# Shaping a nanobody against a cullin N-terminal domain

The target was a cullin N-terminal domain-containing protein from Rotaria sp. Silwood1, possibly just one domain of it. Its site was mostly helical, with some adjoining loop residues.

Target sequence: MLDIYKEYFEAPFVQDSAKFYQREATTFINENPINEYLRWVAQCLVDEENRIKSYLHPSTLEPILKILDNVLIRDNLDRILDEAEFLFNNSRNQGEHVSIIHSPIIALRIRFCALMPKQINVARSVL

Starting nanobody (VHH): QVQLQESGGGLVQPGGSLRLSCAASGTDLSSGRNGWYRQAPGKERELVASILKNGRTQYAESVEGRFTISRDNVKNTLYLQMNSLKPEDTAMYYCRDFNENSWGQGTQVTVSS

Predicted starting complex, target first:
């Protein structure tokens, strides 16, 4: 039964999720400051973990989290890092913007994405 | 094909002004975020200014108040107005279209007496 779930539900669901997040990320990052984008990314991570925990088989968590890391963080990493420097160096906004940069969860995921290259094999096996 | 062509660089005295232009073809600059970067000799390339799809702008602290990024949607051209130039502003300046991840060839700005 797990093989049927993975082939007929999980694989298409992960593929559809990747397309959805790619469109949403492109729109959001083009229209909003990077601190708002990172806040949105943090919320997406929480929401997807909660959705999978509540409604889906636990096997779906890892491929979805990899999609979020790749699409929302890794694919935009240079922009995130470049514009995060504006937040640290802009005295007008330092208190408000610094709080999102100091989020341990987002900082850890940004560091993980910087140290671990994109893993194409996982995406290919799902697709 | 996306092509970005910078112009407007040159030699200028401290306190002077220059306006850089970046003419785009093969992409619509108004559809996304655009930016100006600079690279001084021996240094890493740095983001100097960006403009969002909705026109909101952001600047590096070192240039805020002196530089202004703008976009002309009719001419499909990105601009950087640089005022009160300092020797520290000497660098090769590049425009970038983030949606296509495209870069121009660069234009040299030299500030010296």
């Amino acid at each position: 039964m797990l093989d049927i779930y993975k082939e007929y539900f999980e694989a298409p669901f992960v593929q559809d999720s990747a397309k959805f997040y790619q469109r949403e990320a492109t729109t959001f990052i083009n229209e909003n400051p990077i601190n708002e984008y990172l806040r949105w990314v943090a919320q997406c991570l929480v929401d997807e973990e909660n959705r999978i925990k509540s409604y889906l088989h636990p096997s779906t968590l890892e491929p979805i989290l990899k999609i979020l890391d790749n699409v929302l963080i890794r694919d935009n990493l240079d922009r995130i890092l470049d514009e995060a420097e504006f937040l640290f160096n802009n005295s007008r906004n330092q208190g408000e913007h610094v709080s999102i940069i100091h989020s341990p969860i987002i900082a850890l995921r940004i560091r993980f994405c910087a140290l671990m290259p994109k893993q194409i094999n996982v995406a290919r096996s799902v697709l | 094909q996306v092509q970005l062509q910078e112009s407007g660089g040159g030699l200028v005295q401290p306190g002077g002004s220059l306006r850089l232009s970046c003419a785009a073809s093969g992409t619509d600059l108004s559809s996304g975020r655009n930016g100006w970067y600079r690279q001084a000799p021996g240094k890493e390339r740095e983001l100097v200014a960006s403009i969002l799809k909705n026109g909101r702008t952001q600047y590096a602290e070192s240039v805020e108040g002196r530089f202004t990024i703008s976009r002309d949607n009719v001419k499909n051209t990105l601009y950087l107005q640089m005022n009160s130039l300092k020797p520290e502003d000497t660098a090769m300046y590049y425009c970038r279209d983030f949606n296509e991840n495209s870069w121009g060839q660069g234009t040299q700005v030299t500030v010296s007496s």

Numbering runs sequentially along each chain, without an antibody scheme. Every structure, gain and loss here was a computational estimate rather than a measurement. In each round, a script made changes to the best design so far, called the reference.

## The CDRs around target Asn30 and Arg79

Round 1 tried R33H/S50I/Y59I/F98K. Binder Arg33 in CDR1 had hydrogen-bonded to the backbone of target Ile29 and Asn32 and formed a salt bridge with Glu83. Binder Phe98 had rested against target Arg79, while binder Ser50 and Tyr59 only grazed the site. Binding-wise, the variant was predicted to be impaired. It gave no reliable pose, but histidine may have been too short to replace arginine's bonds.

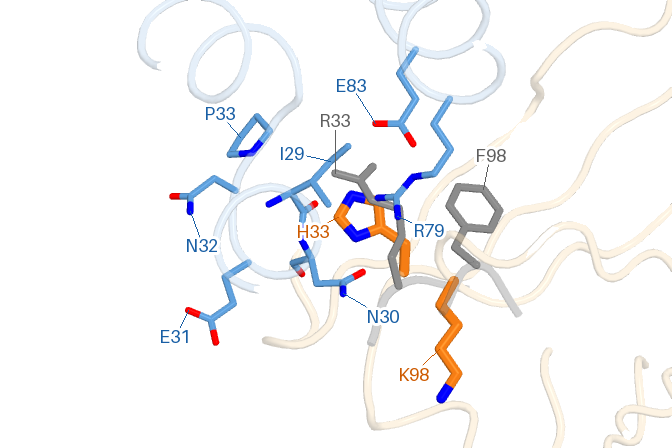
R33H and F98K near target Ile29, Asn32, Arg79 and Glu83, with old side chains gray, new ones orange and target residues blue. In every panel, a dashed line is a polar contact in that particular model; a bond that most other predictions lack is treated as absent in the text.

Round 2 made L52A/R96K. Leu52 in CDR2 had leaned on target Asn32, and Arg96 in CDR3 had paired with target Asp78. Introducing these changes decreased the binder's computed affinity. The new contacts were uncertain. Alanine offers less packing surface and lysine has a different bonding geometry, so either could have mattered.

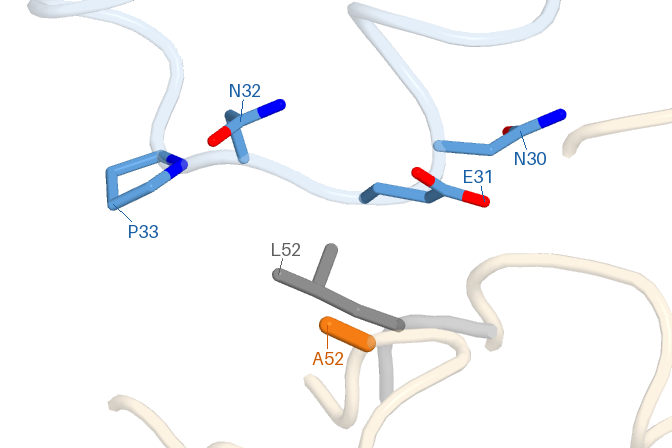
L52A beside target Asn30 to Pro33.

Round 3 combined S31K/R33Y/F98Y/N99G. Besides the binder's Arg33 and Phe98, this replaced its Ser31, which had brushed target Asn30, and its Asn99, which had hydrogen-bonded there. Once these were introduced, the modelled interaction weakened. No dependable structure emerged, though tyrosine could not have kept the salt bridge to target Glu83.

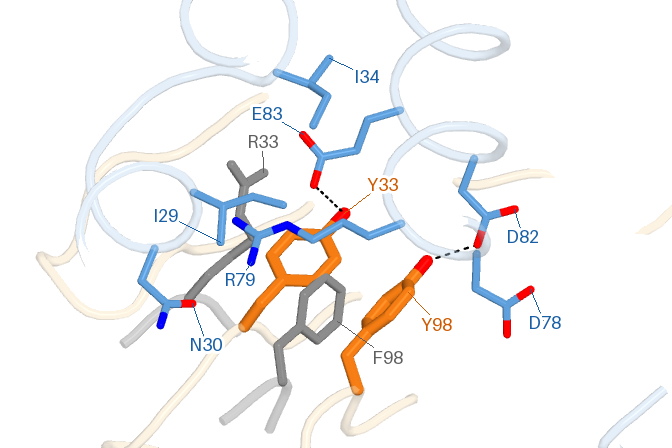
R33Y and F98Y with target Ile29, Asn30, Arg79 and Glu83.

Round 4 tested G32E/L52Y. Binder Gly32 had lightly touched target Asn30, and binder Leu52 had sat against target Asn32. The predicted binding call was a loss. Without a trustworthy pose, crowding or repulsion from target Glu31 was only a guess.

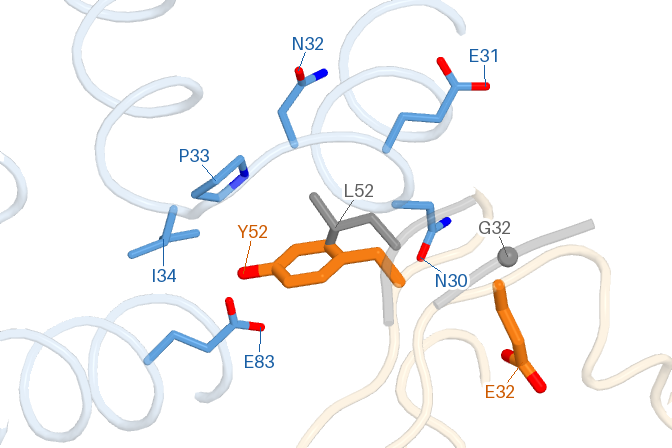
L52Y and G32E around target Asn30 to Ile34.

Round 5 brought D28T/L52F/R56S/N99R. Binder Asp28 had no lasting contact, whereas binder Leu52, Arg56 and Asn99 had met target Asn32, Pro33 and Asn30, respectively. For binding, this variant was computed to be worse. It could not be placed with confidence, and no single change could be blamed.

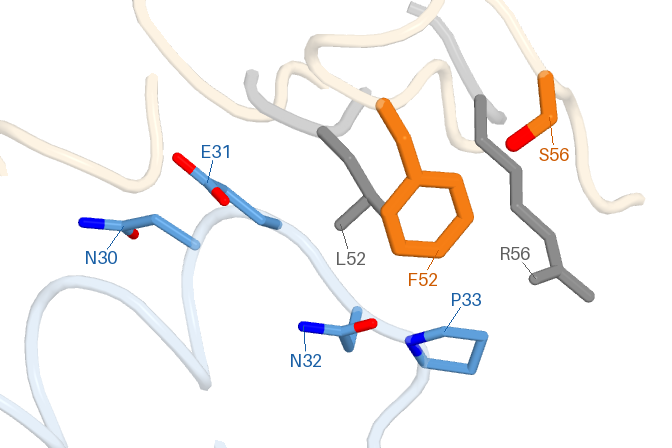
L52F and R56S next to target Asn32 and Pro33.

## CDR2 near target Phe86

Round 6 tried Q58F/N99G. Binder Gln58 had lain against target Phe86, and binder Asn99 had hydrogen-bonded to target Asn30. Introducing the pair lowered the expected affinity. The pose was unresolved, but as in round 3, glycine removed a polar side chain and may have loosened CDR3.

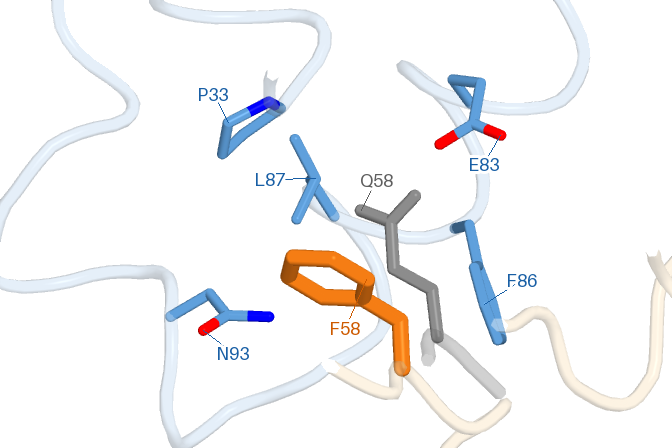
Q58F among target Pro33, Glu83, Phe86 and Leu87.

Round 7 made Y59F/E100T. Tyr59 in CDR2 had only skimmed target Phe86, and Glu100 in CDR3 had no steady partner. Once both were introduced, the predicted interaction strengthened greatly, and this became the reference.

Binder Phe59 grazed target Phe86 and Asn90, while binder Thr100 made no stable contact. Elsewhere, binder Gln58 gained packing against target Pro33 and binder Asn99 a backbone hydrogen bond to target Arg79, but binder Glu64 lost its salt bridge to target Arg92. These contacts hardly explained so large a gain. Removing a negative charge may have suited an acid-rich site, although neither change was tested alone.

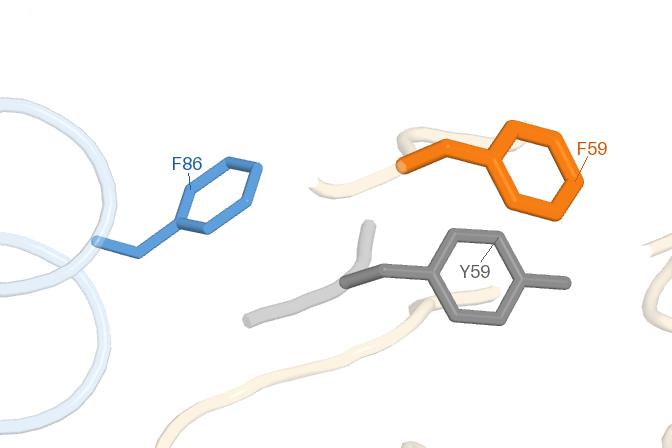
Y59F beside target Phe86.

## The CDRs between target Ile29 and Glu83

Round 8 combined R33G/S50R/N54T/N101Q. Binder Arg33 had still linked the target backbone to Glu83, which binder Ser50 brushed. Binder Asn54 had hydrogen-bonded to the backbone of target Glu31, and binder Asn101 had engaged target Asp78 and Arg79. The computed binding call was a large loss. No convincing pose resulted, and an arginine at binder position 50 apparently could not make up for what was removed.

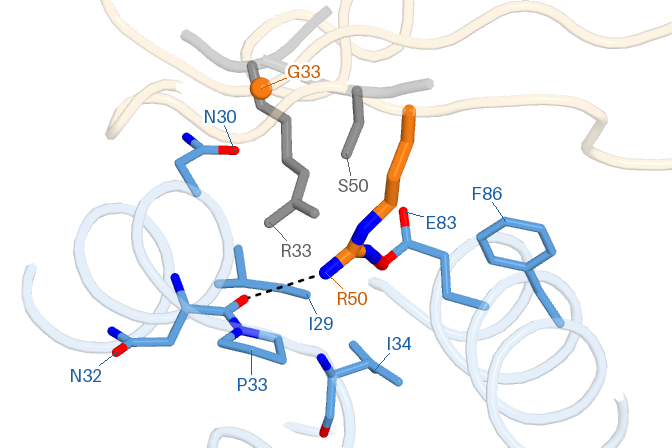
R33G and S50R with target Ile29, Asn32, Glu83 and Phe86.

Round 9 tested R33K/R56Y/Q58R/N101Q. Binder Arg33 and Asn101 had the contacts just described, binder Arg56 had skimmed target Glu31 to Pro33 and Glu36, and binder Gln58 had rested on target Pro33. Binding-wise, the variant was predicted to be severely impaired. Its placement was uncertain. Lysine kept the charge at position 33, but perhaps not the spread of hydrogen bonds that arginine allows.

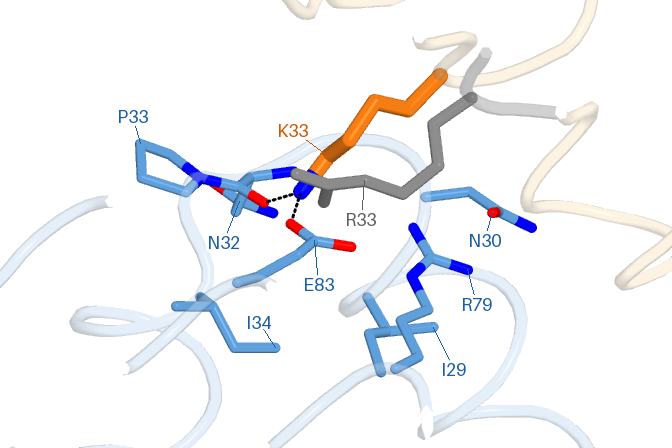
R33K near target Ile29, Asn30, Asn32 and Glu83.

Round 10 brought R33P/S50N/L52F/F98L. Binder Arg33 and Ser50 had both reached target Glu83, and binder Leu52 had met target Asn32. Binder Phe98 had packed against target Ile29 and Arg79, with a backbone hydrogen bond to the latter. Introducing this set greatly increased the predicted affinity, and it joined Y59F/E100T in the reference.

The pose shifted. Binder Pro33 nestled against target Asn30 and Arg79, and binder Phe52 spread across target Asn30 to Pro33. Binder Leu98 packed against target Arg79 and Glu83, while binder Asn50 only grazed the latter. Framework Tyr37 gained a hydrogen bond to target Glu83 and packing with Phe86, and framework Lys43 reached target Asn93. Some contacts went, including binder Asn99's backbone bond to target Arg79.

Plausibly, a compact proline and a broad ring let the surfaces settle together differently. L52F had also been in round 5's losing set, so the credit belonged to the combination.

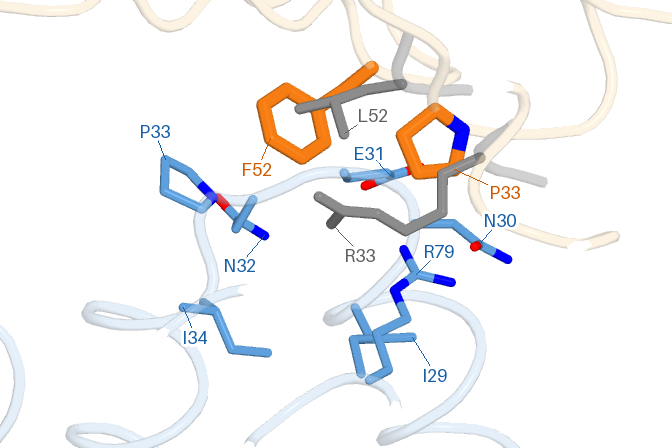
R33P and L52F with target Asn30 to Pro33 and Arg79.

## The loop at target Asn32 and the acidic helix

Round 11 tried F52I/N54D. Binder Phe52 had covered target Asn30 to Pro33, and binder Asn54 had leaned on target Glu31. Once the pair was introduced, the modelled interaction weakened sharply. No reliable pose was found. Isoleucine lacks the ring's flat face, and aspartate may have been repelled by target Glu31.

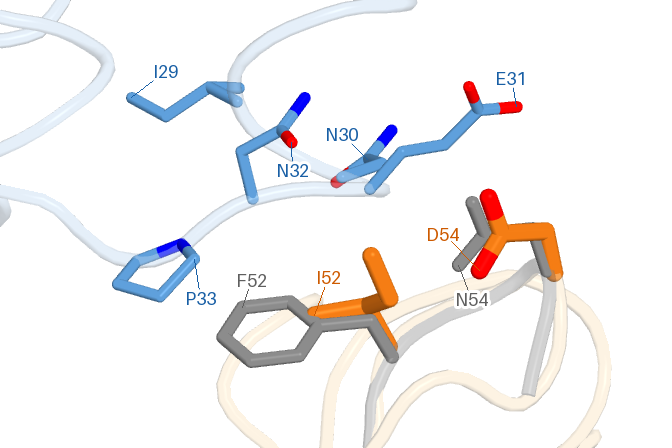
F52I and N54D laid onto the reference pose, beside target Asn30 to Pro33.

Round 12 made F52H/K53R/N54T/R96N. Between binder Phe52 and Asn54, Lys53 had bonded backbone to backbone with target Asn30. Binder Arg96 had formed salt bridges with target Asp82 and Glu83. The predicted binding call was a heavy loss. The new contacts were unclear, but neutral asparagine could not have kept those charge pairs, which probably contributed.

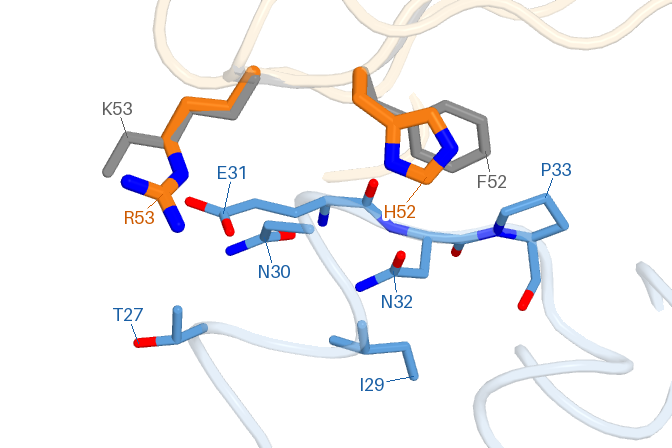
F52H and K53R laid onto the reference pose, near target Ile29 to Pro33.

Round 13 combined P33W/F52T/R96M/N99Y. Along with the binder's Phe52 and Arg96, it replaced its Pro33, packed against target Asn30 and Arg79, and its Asn99, hydrogen-bonded to that arginine. For binding, the variant was computed to be far worse. It had no dependable placement. Tryptophan may have overfilled proline's space, while the ring at 52 and the charge at 96 were both gone.

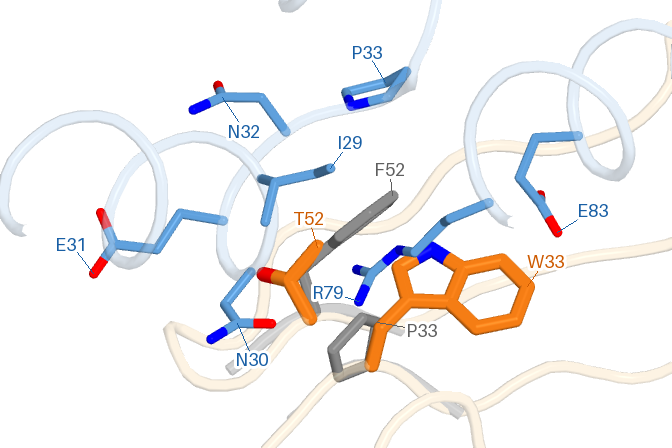
F52T and P33W laid onto the reference pose, with target Asn30, Asn32, Arg79 and Glu83.

Round 14 tested P33K/F52Y/N54Y/R96N. Binder Pro33, Phe52 and Asn54 had lined the stretch from target Asn30 to Pro33, while binder Arg96 held target Asp82 and Glu83. Introducing the changes decreased the expected affinity.

The nanobody took a different pose. Its Lys33 paired with target Glu85, and its Tyr52 packed against target Asp82, Glu85 and Phe86 and hydrogen-bonded to Asn89. Its Tyr54 engaged target Asp78, Arg79 and Asp82, leaving its Asn96 without a steady partner. These helix contacts seemingly did not repay the loss of the earlier arrangement.

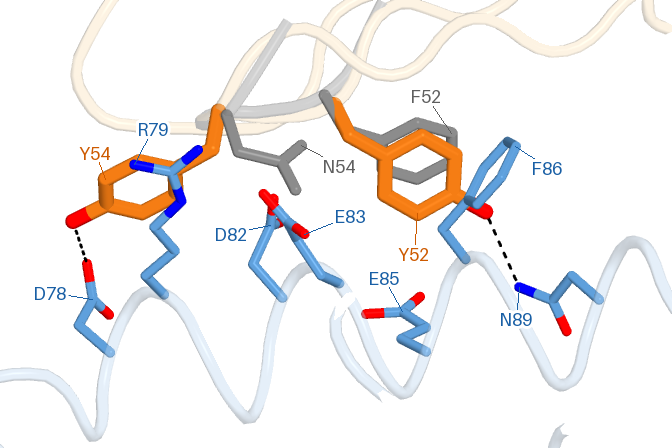
F52Y and N54Y near target Asp78, Asp82, Glu85 and Phe86, with the old binder laid onto the new pose.

Round 15 brought S31I/G32S/N54A/R56S. Binder Ser31 and Gly32 had brushed target Asn30, and binder Asn54 had met target Glu31. Binder Arg56 had hydrogen-bonded to target Asn32, packed against Pro33 and paired with Glu36. Once these were introduced, the predicted interaction weakened greatly.

Binder Ile31 still grazed target Asn30, binder Ser32 had no lasting contact, and binder Ala54 made a backbone hydrogen bond to target Glu31, which binder Ser56 merely skimmed. Framework Lys43 and Glu44 lost contacts with target Asn93, as did framework Glu46 with target Asn90. Losing arginine's reach and charge was a likely contributor.

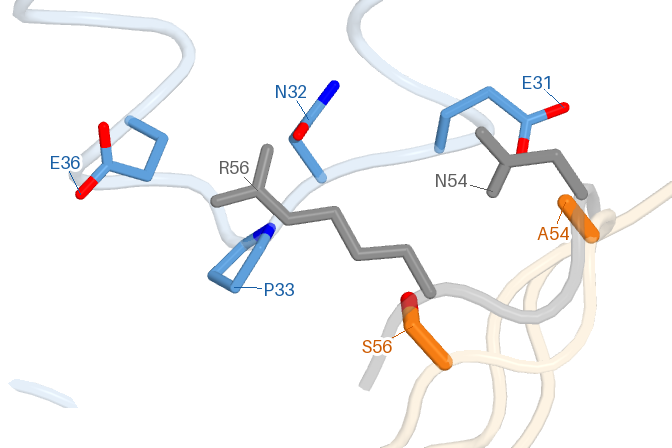
R56S and N54A with target Glu31, Asn32, Pro33 and Glu36.

Round 16 tried G32Y/F52V. Binder Gly32 had just touched target Asn30, at the edge of the patch under binder Phe52. The computed binding call was a large loss. The pose was unresolved, but valine probably covered too little, and tyrosine may not have fitted in glycine's place.

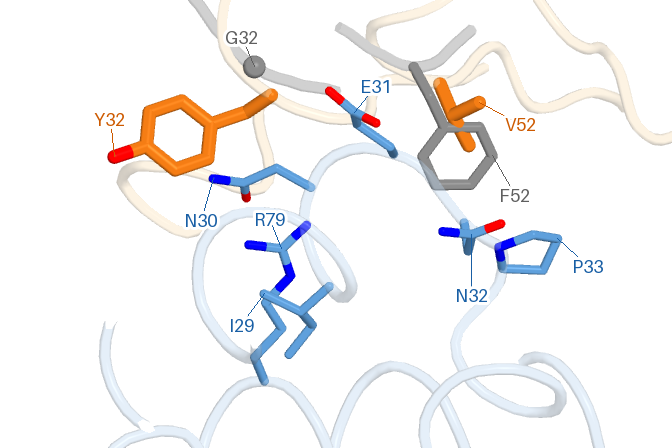
F52V and G32Y around target Asn30 to Pro33 and Arg79.

## The whole interface

The best design came from round 10 and carried R33P/S50N/L52F/Y59F/F98L/E100T. It was predicted to bind far better than the start, with moderate confidence in the interface.

Final sequence: QVQLQESGGGLVQPGGSLRLSCAASGTDLSSGPNGWYRQAPGKERELVANIFKNGRTQFAESVEGRFTISRDNVKNTLYLQMNSLKPEDTAMYYCRDLNTNSWGQGTQVTVSS

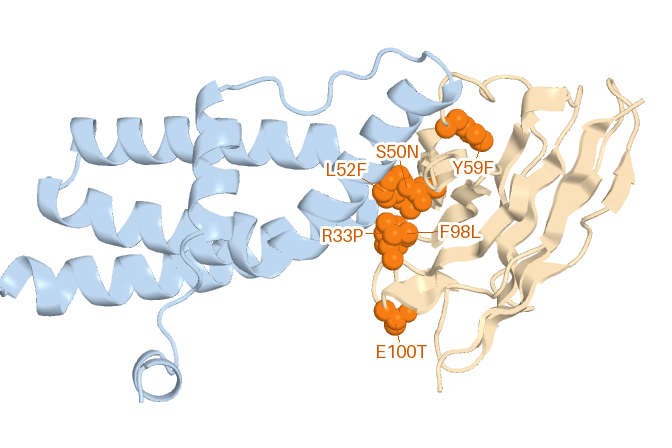
The final complex, with the target pale blue, the binder pale orange and side chains that differ from the start as orange spheres.

The predictions favored a binder with compact Pro33 and aliphatic Leu98 against target Arg79, and the flat ring of Phe52 over target Asn30 to Pro33. They also favored long, positive side chains facing acids: binder Arg56 at target Glu36, and binder Arg96 at target Asp82 and Glu83. Neutral Asn54 on the binder sat against target Glu31, and the peripheral Phe59/Thr100 pair helped for unclear reasons. The framework carried much of the modelled interface too, with its Tyr37, Arg45 and Trp103 on target Phe86, and its Lys43 to Leu47 along target Phe86 to Gln94.

In that setting, the predictions argued against replacing the binder's Phe52, neutralizing its Arg56 or Arg96, adding bulk at its positions 32 and 33, or putting an acid at 54. Because every round combined changes, each of these preferences remained an inference.